# A nanobody against a Solobacterium glutaredoxin domain

An aspartate in a loop, just ahead of a β-strand, marked one end of the binding site on this glutaredoxin domain-containing protein from Solobacterium.

Target sequence: MTKLPQLITTKNCPKCKLIKEYMVQRNFAYEALEAEKNMKLCRNLGIMIAPTMLVHHEDGIEQLIGFEEIQKFVDK

Starting nanobody: DVQLVESGGGLVQPGGSLRLSCAASGDISRVAQMGWYRQAPGKQRELVATITTGGITNYADSVKGRFTISRDNAKNTVYLQMNSLRPEDTAVYYCNAMSLFSENRRIFYWGQGTLVTVSS

A model of the two together, with the target as the first chain:
Amino acid sequence: MTKLPQLITTKNCPKCKLIKEYMVQRNFAYEALEAEKNMKLCRNLGIMIAPTMLVHHEDGIEQLIGFEEIQKFVDK
Amino acid sequence: DVQLVESGGGLVQPGGSLRLSCAASGDISRVAQMGWYRQAPGKQRELVATITTGGITNYADSVKGRFTISRDNAKNTVYLQMNSLRPEDTAVYYCNAMSLFSENRRIFYWGQGTLVTVSS
């Protein structure tokens, strides 16, 4: 069972809203995580920018930082 | 991919010392940072120390002054010297590498972990 990509978002984040809408439009499955409720995770992974998407691999976690990088990944 | 192999864990008494080693191999050309995380039973994984390829270090507050991270560029190996060990340092220690593909794309890798137990 493949773990879903996790989208790290914050409150009052226009780019977070846009990328969520884009992913829904593309039927791209993901789990949304609020940074404010996941501060330890963000600190441990050095996440300082929203939106950031975490893509889980067998031996690592890929971070796609910002709207444009996430959009590129979704378009693949 | 990047492969990470940790060594040096074990059982030690409070106040003792251990030195952890981690060798990186595979697609290491993009590795910009290596470091150590740890996870105690029932707790989330936390950052311990990092070192960049340029030698810039960062430490968690809980280990400053007691732990020292260093690297050997020729061997693609990082070390964690742990002094003045305390029972709260007991955890599985994971070597970490961060590969930087662009300003906005990076991959974190972790090894399998090595257990450090600090107990009297």

That aspartate was Asp59, and with Glu62 on the strand and Glu69 on a helix it gave the target an acidic face. The nanobody's CDR3 loop ran along the strand, pairing backbones with the target's Ile61, Gln63 and Ile65. Numbering is sequential along each chain, not by an antibody scheme.

All structures and shifts in binding described here were computed, and none was observed experimentally. Each design was compared with the baseline, the best design up to that point, and every change lay in CDR3.

## I107F/F108L

This pair was predicted to strengthen binding and became the baseline. The binder's Ile107 had touched only the target's Glu62, whereas Phe107 lay against His57, Asp59, Gly60, Ile61 and Glu62. Leu108 kept the backbone hydrogen bond to Ile61 but lost contact with Leu45. Framework Trp110 traded its packing for a backbone bond to Asp59. The broad ring at 107 may have helped, though neither change was tested alone.

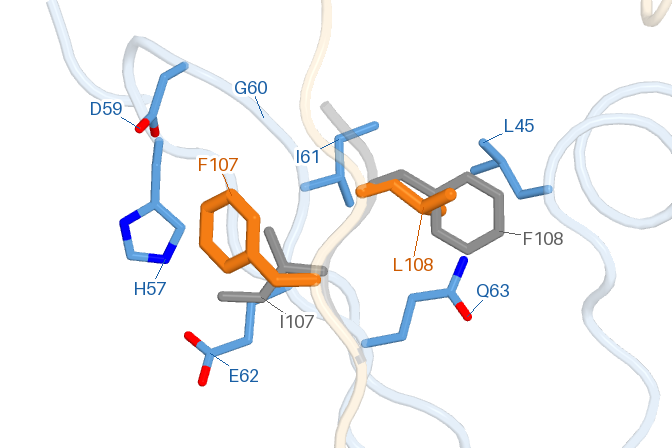
I107F/F108L near the target's Leu45, His57 and Asp59 to Gln63, with old side chains gray, new ones orange and target residues blue. Only one of the repeated predictions is pictured each time, with dashes for its possible hydrogen bonds; the text follows the consensus of the predictions, so the two can differ.

## Y109R

Predicted affinity rose, and Arg109 was carried forward. Tyrosine had merely rested against the target's Asp59, while arginine formed a salt bridge with it. Pairing a positive side chain with this carboxylate probably accounted for the gain.

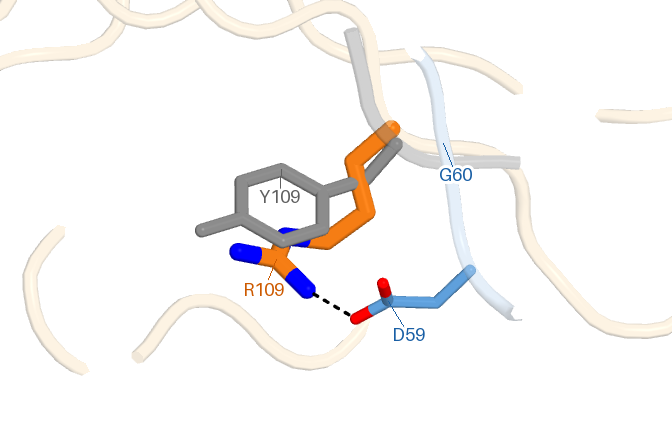
Y109R beside the target's Asp59 and Gly60.

## L108I/R109L

The result was a poorer predicted binder. Ile108 preserved the backbone bond to the target's Ile61, but Leu109 could only touch Asp59, and the binder's Trp110 lost contact with Ile61. Either the missing salt bridge or the β-branched side chain at 108 could have contributed.

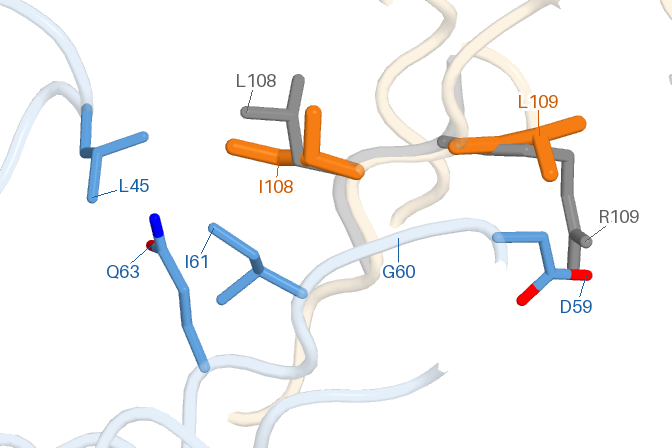
L108I/R109L with the target's Leu45, Asp59, Ile61 and Gln63.

## R105H

This single change was predicted to be severely damaging. Arg105 had formed a salt bridge with the target's Glu62 and lain against Leu64 and Glu69. The variant could not be placed reliably, so its contacts were unknown. Histidine, shorter and mostly neutral, presumably supplied neither the reach nor the charge suited to these glutamates.

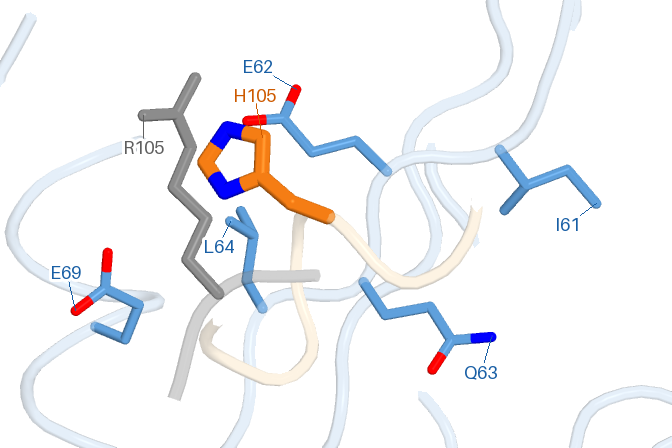
R105H laid onto the baseline pose, near the target's Glu62, Leu64 and Glu69.

## L108M/R109Y

Predicted affinity fell sharply. In the baseline, Leu108 had bonded to the backbone of the target's Ile61 and Arg109 had paired with Asp59. No dependable binding arrangement emerged for the variant. Tyrosine could not have kept the salt bridge, but methionine's share of the loss was unknown.

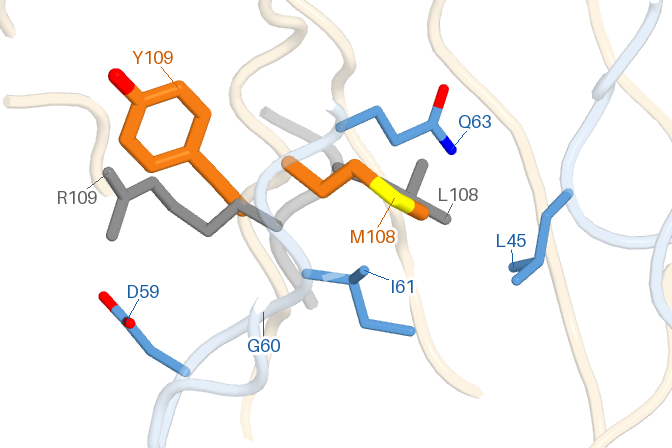
L108M/R109Y superimposed on the baseline pose, beside the target's Leu45, Asp59 and Ile61.

## F107L/L108A

Together these changes were predicted to weaken binding greatly, and the modelled complex was too uncertain to interpret. Phe107 had covered the target's His57 and Asp59 to Glu62, next to Leu108's backbone bond with Ile61. Shrinking both side chains may have left this stretch of CDR3 poorly supported.

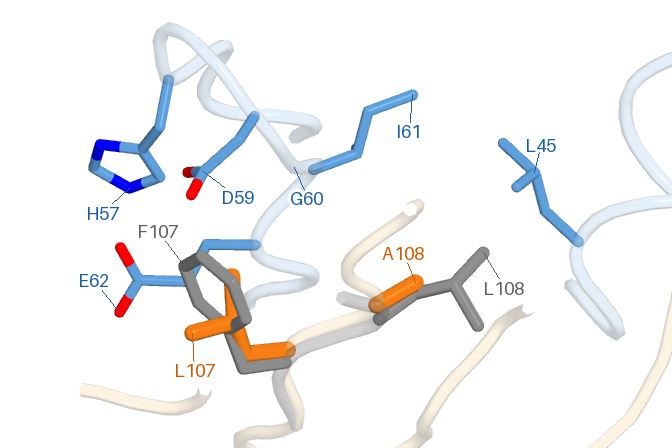
F107L/L108A with the target's Leu45, His57 and Asp59 to Glu62.

## F107L/R109L

This combination was predicted to be tolerated, with binding about level, and the baseline stayed. Leu107 touched only the target's Glu62, Leu109 met Asp59 without a salt bridge, and the binder's Arg106 lost its bond to Gly46. These losses did not explain the neutral outcome, which suggested that neither the ring nor the charge was indispensable.

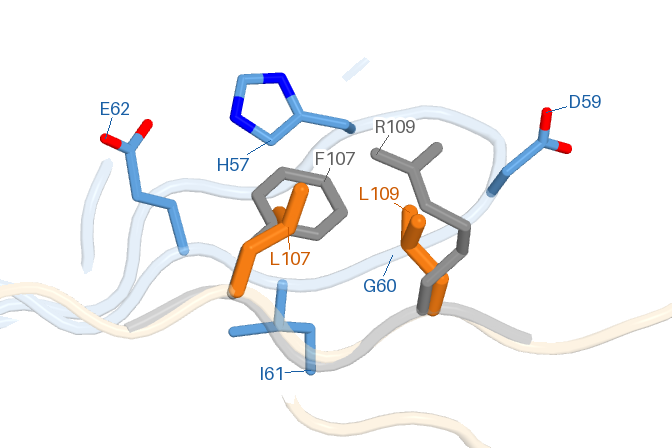
F107L/R109L against the target's His57 and Asp59 to Glu62.

## R106Y/R109K

The variant was a much poorer predicted binder. Arg106 had hydrogen-bonded to the target's Gly46 backbone and to Gln63, besides pairing backbones with Gln63. Tyr106 kept only that backbone pairing and a contact with Ile65. Since Lys109 preserved the Asp59 salt bridge, losing arginine's hydrogen bond donors at 106 was the likelier cause.

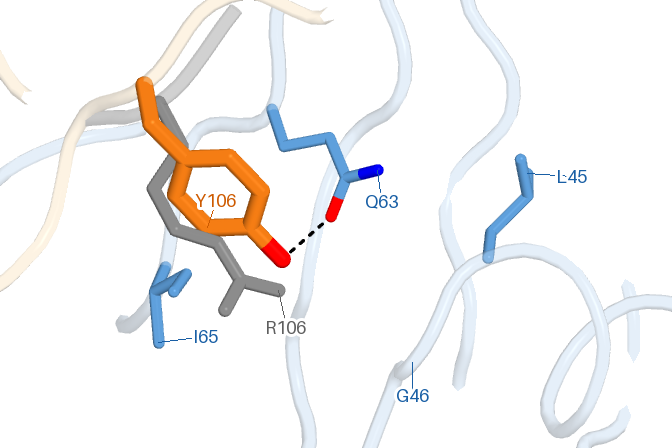
R106Y with the target's Leu45, Gly46, Gln63 and Ile65.

## R106K/F107Y

Though chemically conservative, these changes were predicted to diminish binding steeply. The variant had no trustworthy position on the target. Lysine lacked the forked group with which Arg106 could reach both Gly46 and Gln63, and tyrosine added a hydroxyl to the ring that had lain across Asp59 to Glu62. Either might have been responsible.

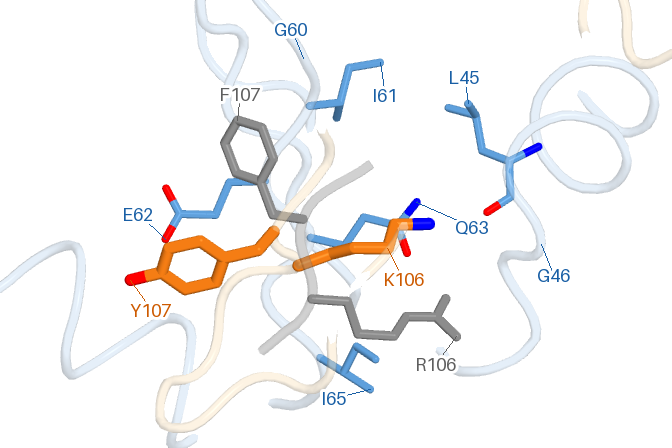
R106K/F107Y laid onto the baseline pose, near the target's Gly46, Glu62, Gln63 and Ile65.

## F107T/R109L

Binding was predicted to weaken. Thr107 reached only the target's Glu62, and Leu109 touched Asp59 without a salt bridge, although the binder's Leu108 gained contact with Leu45. This design differed from the tolerated F107L/R109L only at 107, suggesting that small, polar threonine suited the spot less than leucine.

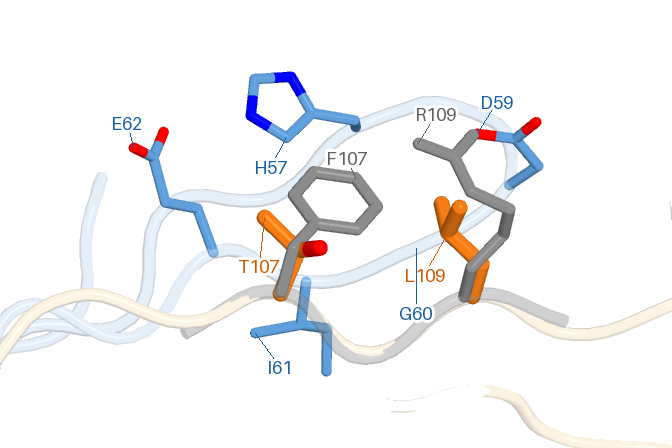
F107T/R109L beside the target's His57 and Asp59 to Glu62.

## S99L/R109K

These changes were predicted to be advantageous, and both entered the baseline. Lys109 maintained the salt bridge that arginine had made with the target's Asp59. Neither serine nor leucine at 99 touched the target consistently. The contacts therefore did not explain the gain, and neither change could be credited alone.

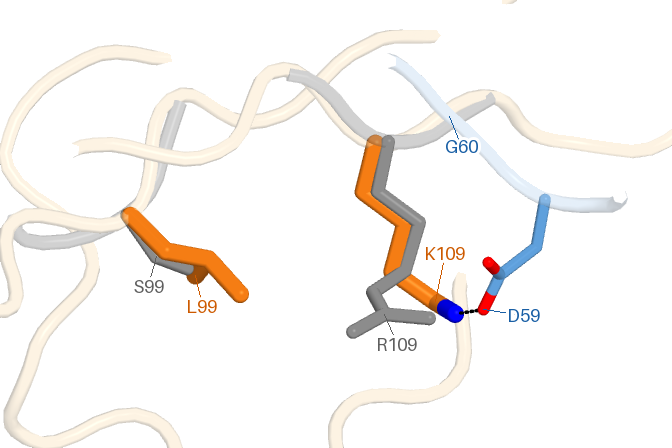
S99L/R109K, with the target's Asp59 and Gly60.

## R106K/F107L

Predicted affinity fell. Lys106 kept the backbone pairing with the target's Gln63 and the contact with Ile65, but lost the other hydrogen bonds to Gly46 and Gln63. Leu107 touched only Glu62, while Leu108 gained Leu45. The two effects were not separated, but positive charge alone did not reproduce arginine's contacts.

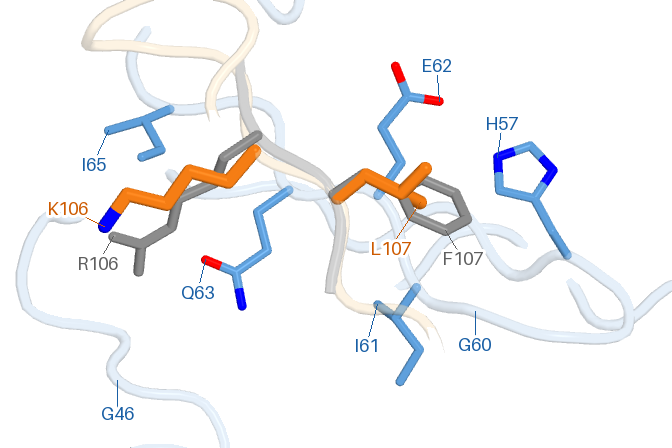
R106K/F107L near the target's Gly46, His57, Glu62 and Gln63.

## F107H

Histidine here was predicted to diminish binding. It still covered the target's Gly60, Ile61 and Glu62 but no longer reached His57 or Asp59, and Leu108 picked up Leu45. With only one residue changed, the comparison suggested that phenylalanine's larger, nonpolar ring fitted this surface better.

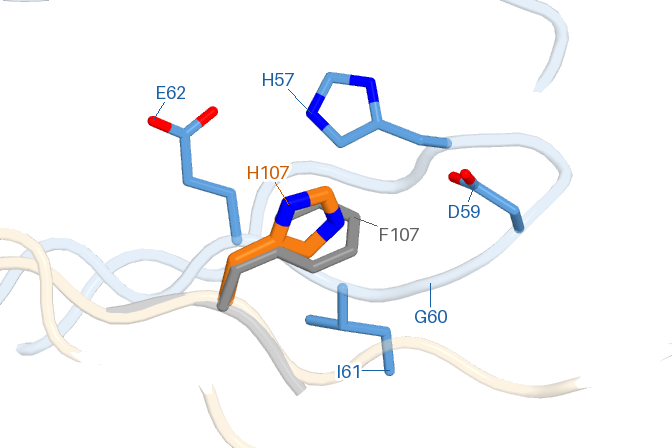
F107H against the target's His57 and Asp59 to Glu62.

## N104A/F107M

This pair gave a poorer predicted binder. Like asparagine, Ala104 bonded to the backbone of the target's Ile65 and touched Ile65 and Glu69. Met107 retained all of phenylalanine's contacts except Asp59, and Leu108 gained Leu45. Such small differences did not clearly account for the decline.

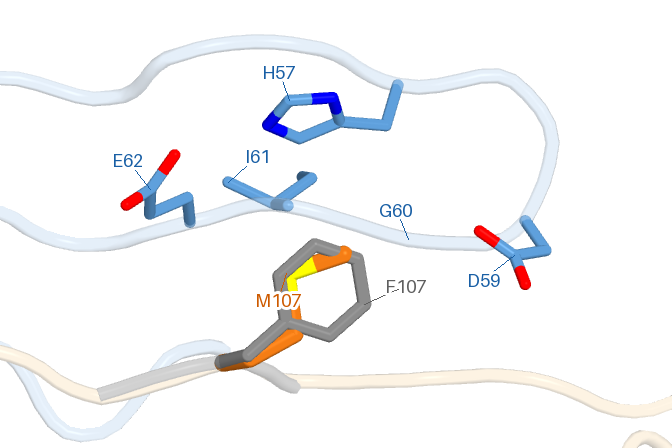
F107M with the target's His57 and Asp59 to Glu62.

## F107I/K109Y

Restoring these two starting residues was predicted to be highly damaging. Ile107 touched only the target's Glu62, and Tyr109 lay against Asp59 and Gly60 with no salt bridge. The binder's Trp110 lost its backbone bond to Asp59, and Arg106 left Ile65. New contacts from Leu108 and Trp110 to Leu45 apparently did not compensate.

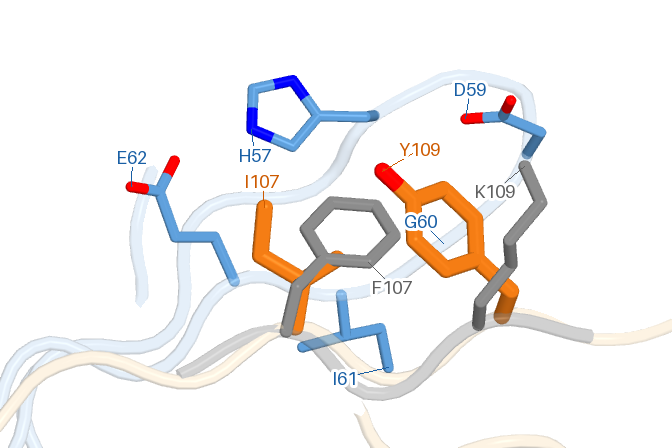
F107I/K109Y beside the target's His57 and Asp59 to Glu62.

## K109Y

Predicted affinity dropped markedly. The salt bridge to the target's Asp59 gave way to simple contact, with no other contacts changing. Mirroring Y109R, this suggested that a positive charge suited Asp59 better than a bulky, neutral ring.

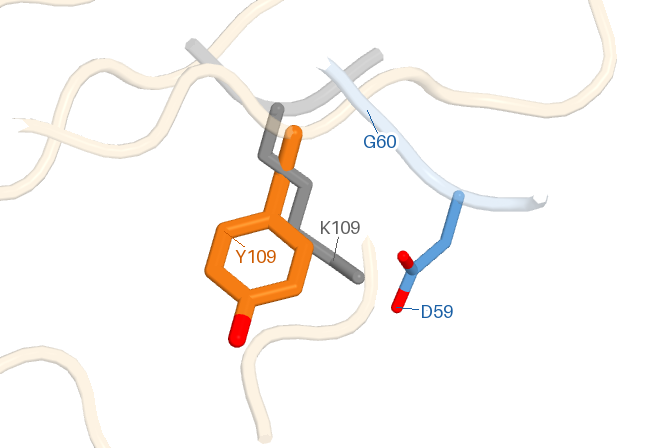
K109Y next to the target's Asp59 and Gly60.

## What the predictions favored

The best design carried S99L/I107F/F108L/Y109K. It was a far better predicted binder than the starting nanobody, with a moderately confident modelled interface.

Final sequence: DVQLVESGGGLVQPGGSLRLSCAASGDISRVAQMGWYRQAPGKQRELVATITTGGITNYADSVKGRFTISRDNAKNTVYLQMNSLRPEDTAVYYCNAMLLFSENRRFLKWGQGTLVTVSS

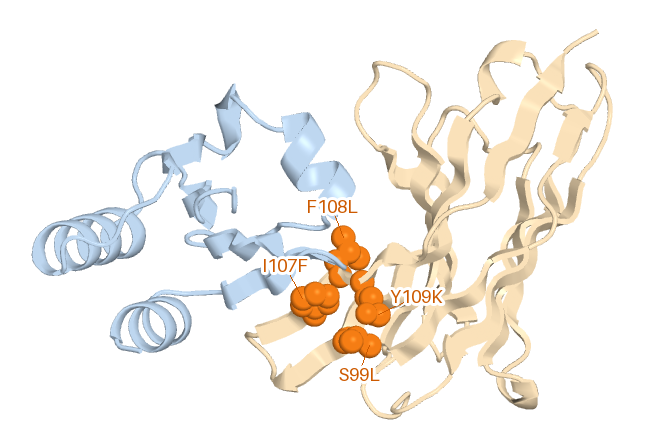
The whole final complex, with the target pale blue, the binder pale orange and side chains differing from the start as orange spheres.

The predictions favored a CDR3 paired with the target's strand through the backbones of binder residues 104, 106 and 108. Framework Trp110 extended this pairing to Asp59, and framework Tyr37 held the target's Asn44.

Among binder side chains, they favored arginine at 105 for Glu62, arginine at 106 for Gly46 and Gln63, phenylalanine at 107 for the surface from His57 to Glu62, and lysine or arginine at 109 for Asp59. Leucines at 107 and 109 were tolerated together. Leu99 and Leu108 belonged to the best design, though their separate contributions were unknown.

The clearest things to avoid were histidine at 105 or 107, threonine at 107 and tyrosine at 109. Replacing Arg106 or Leu108 was also disfavored, although this was only tested alongside other changes.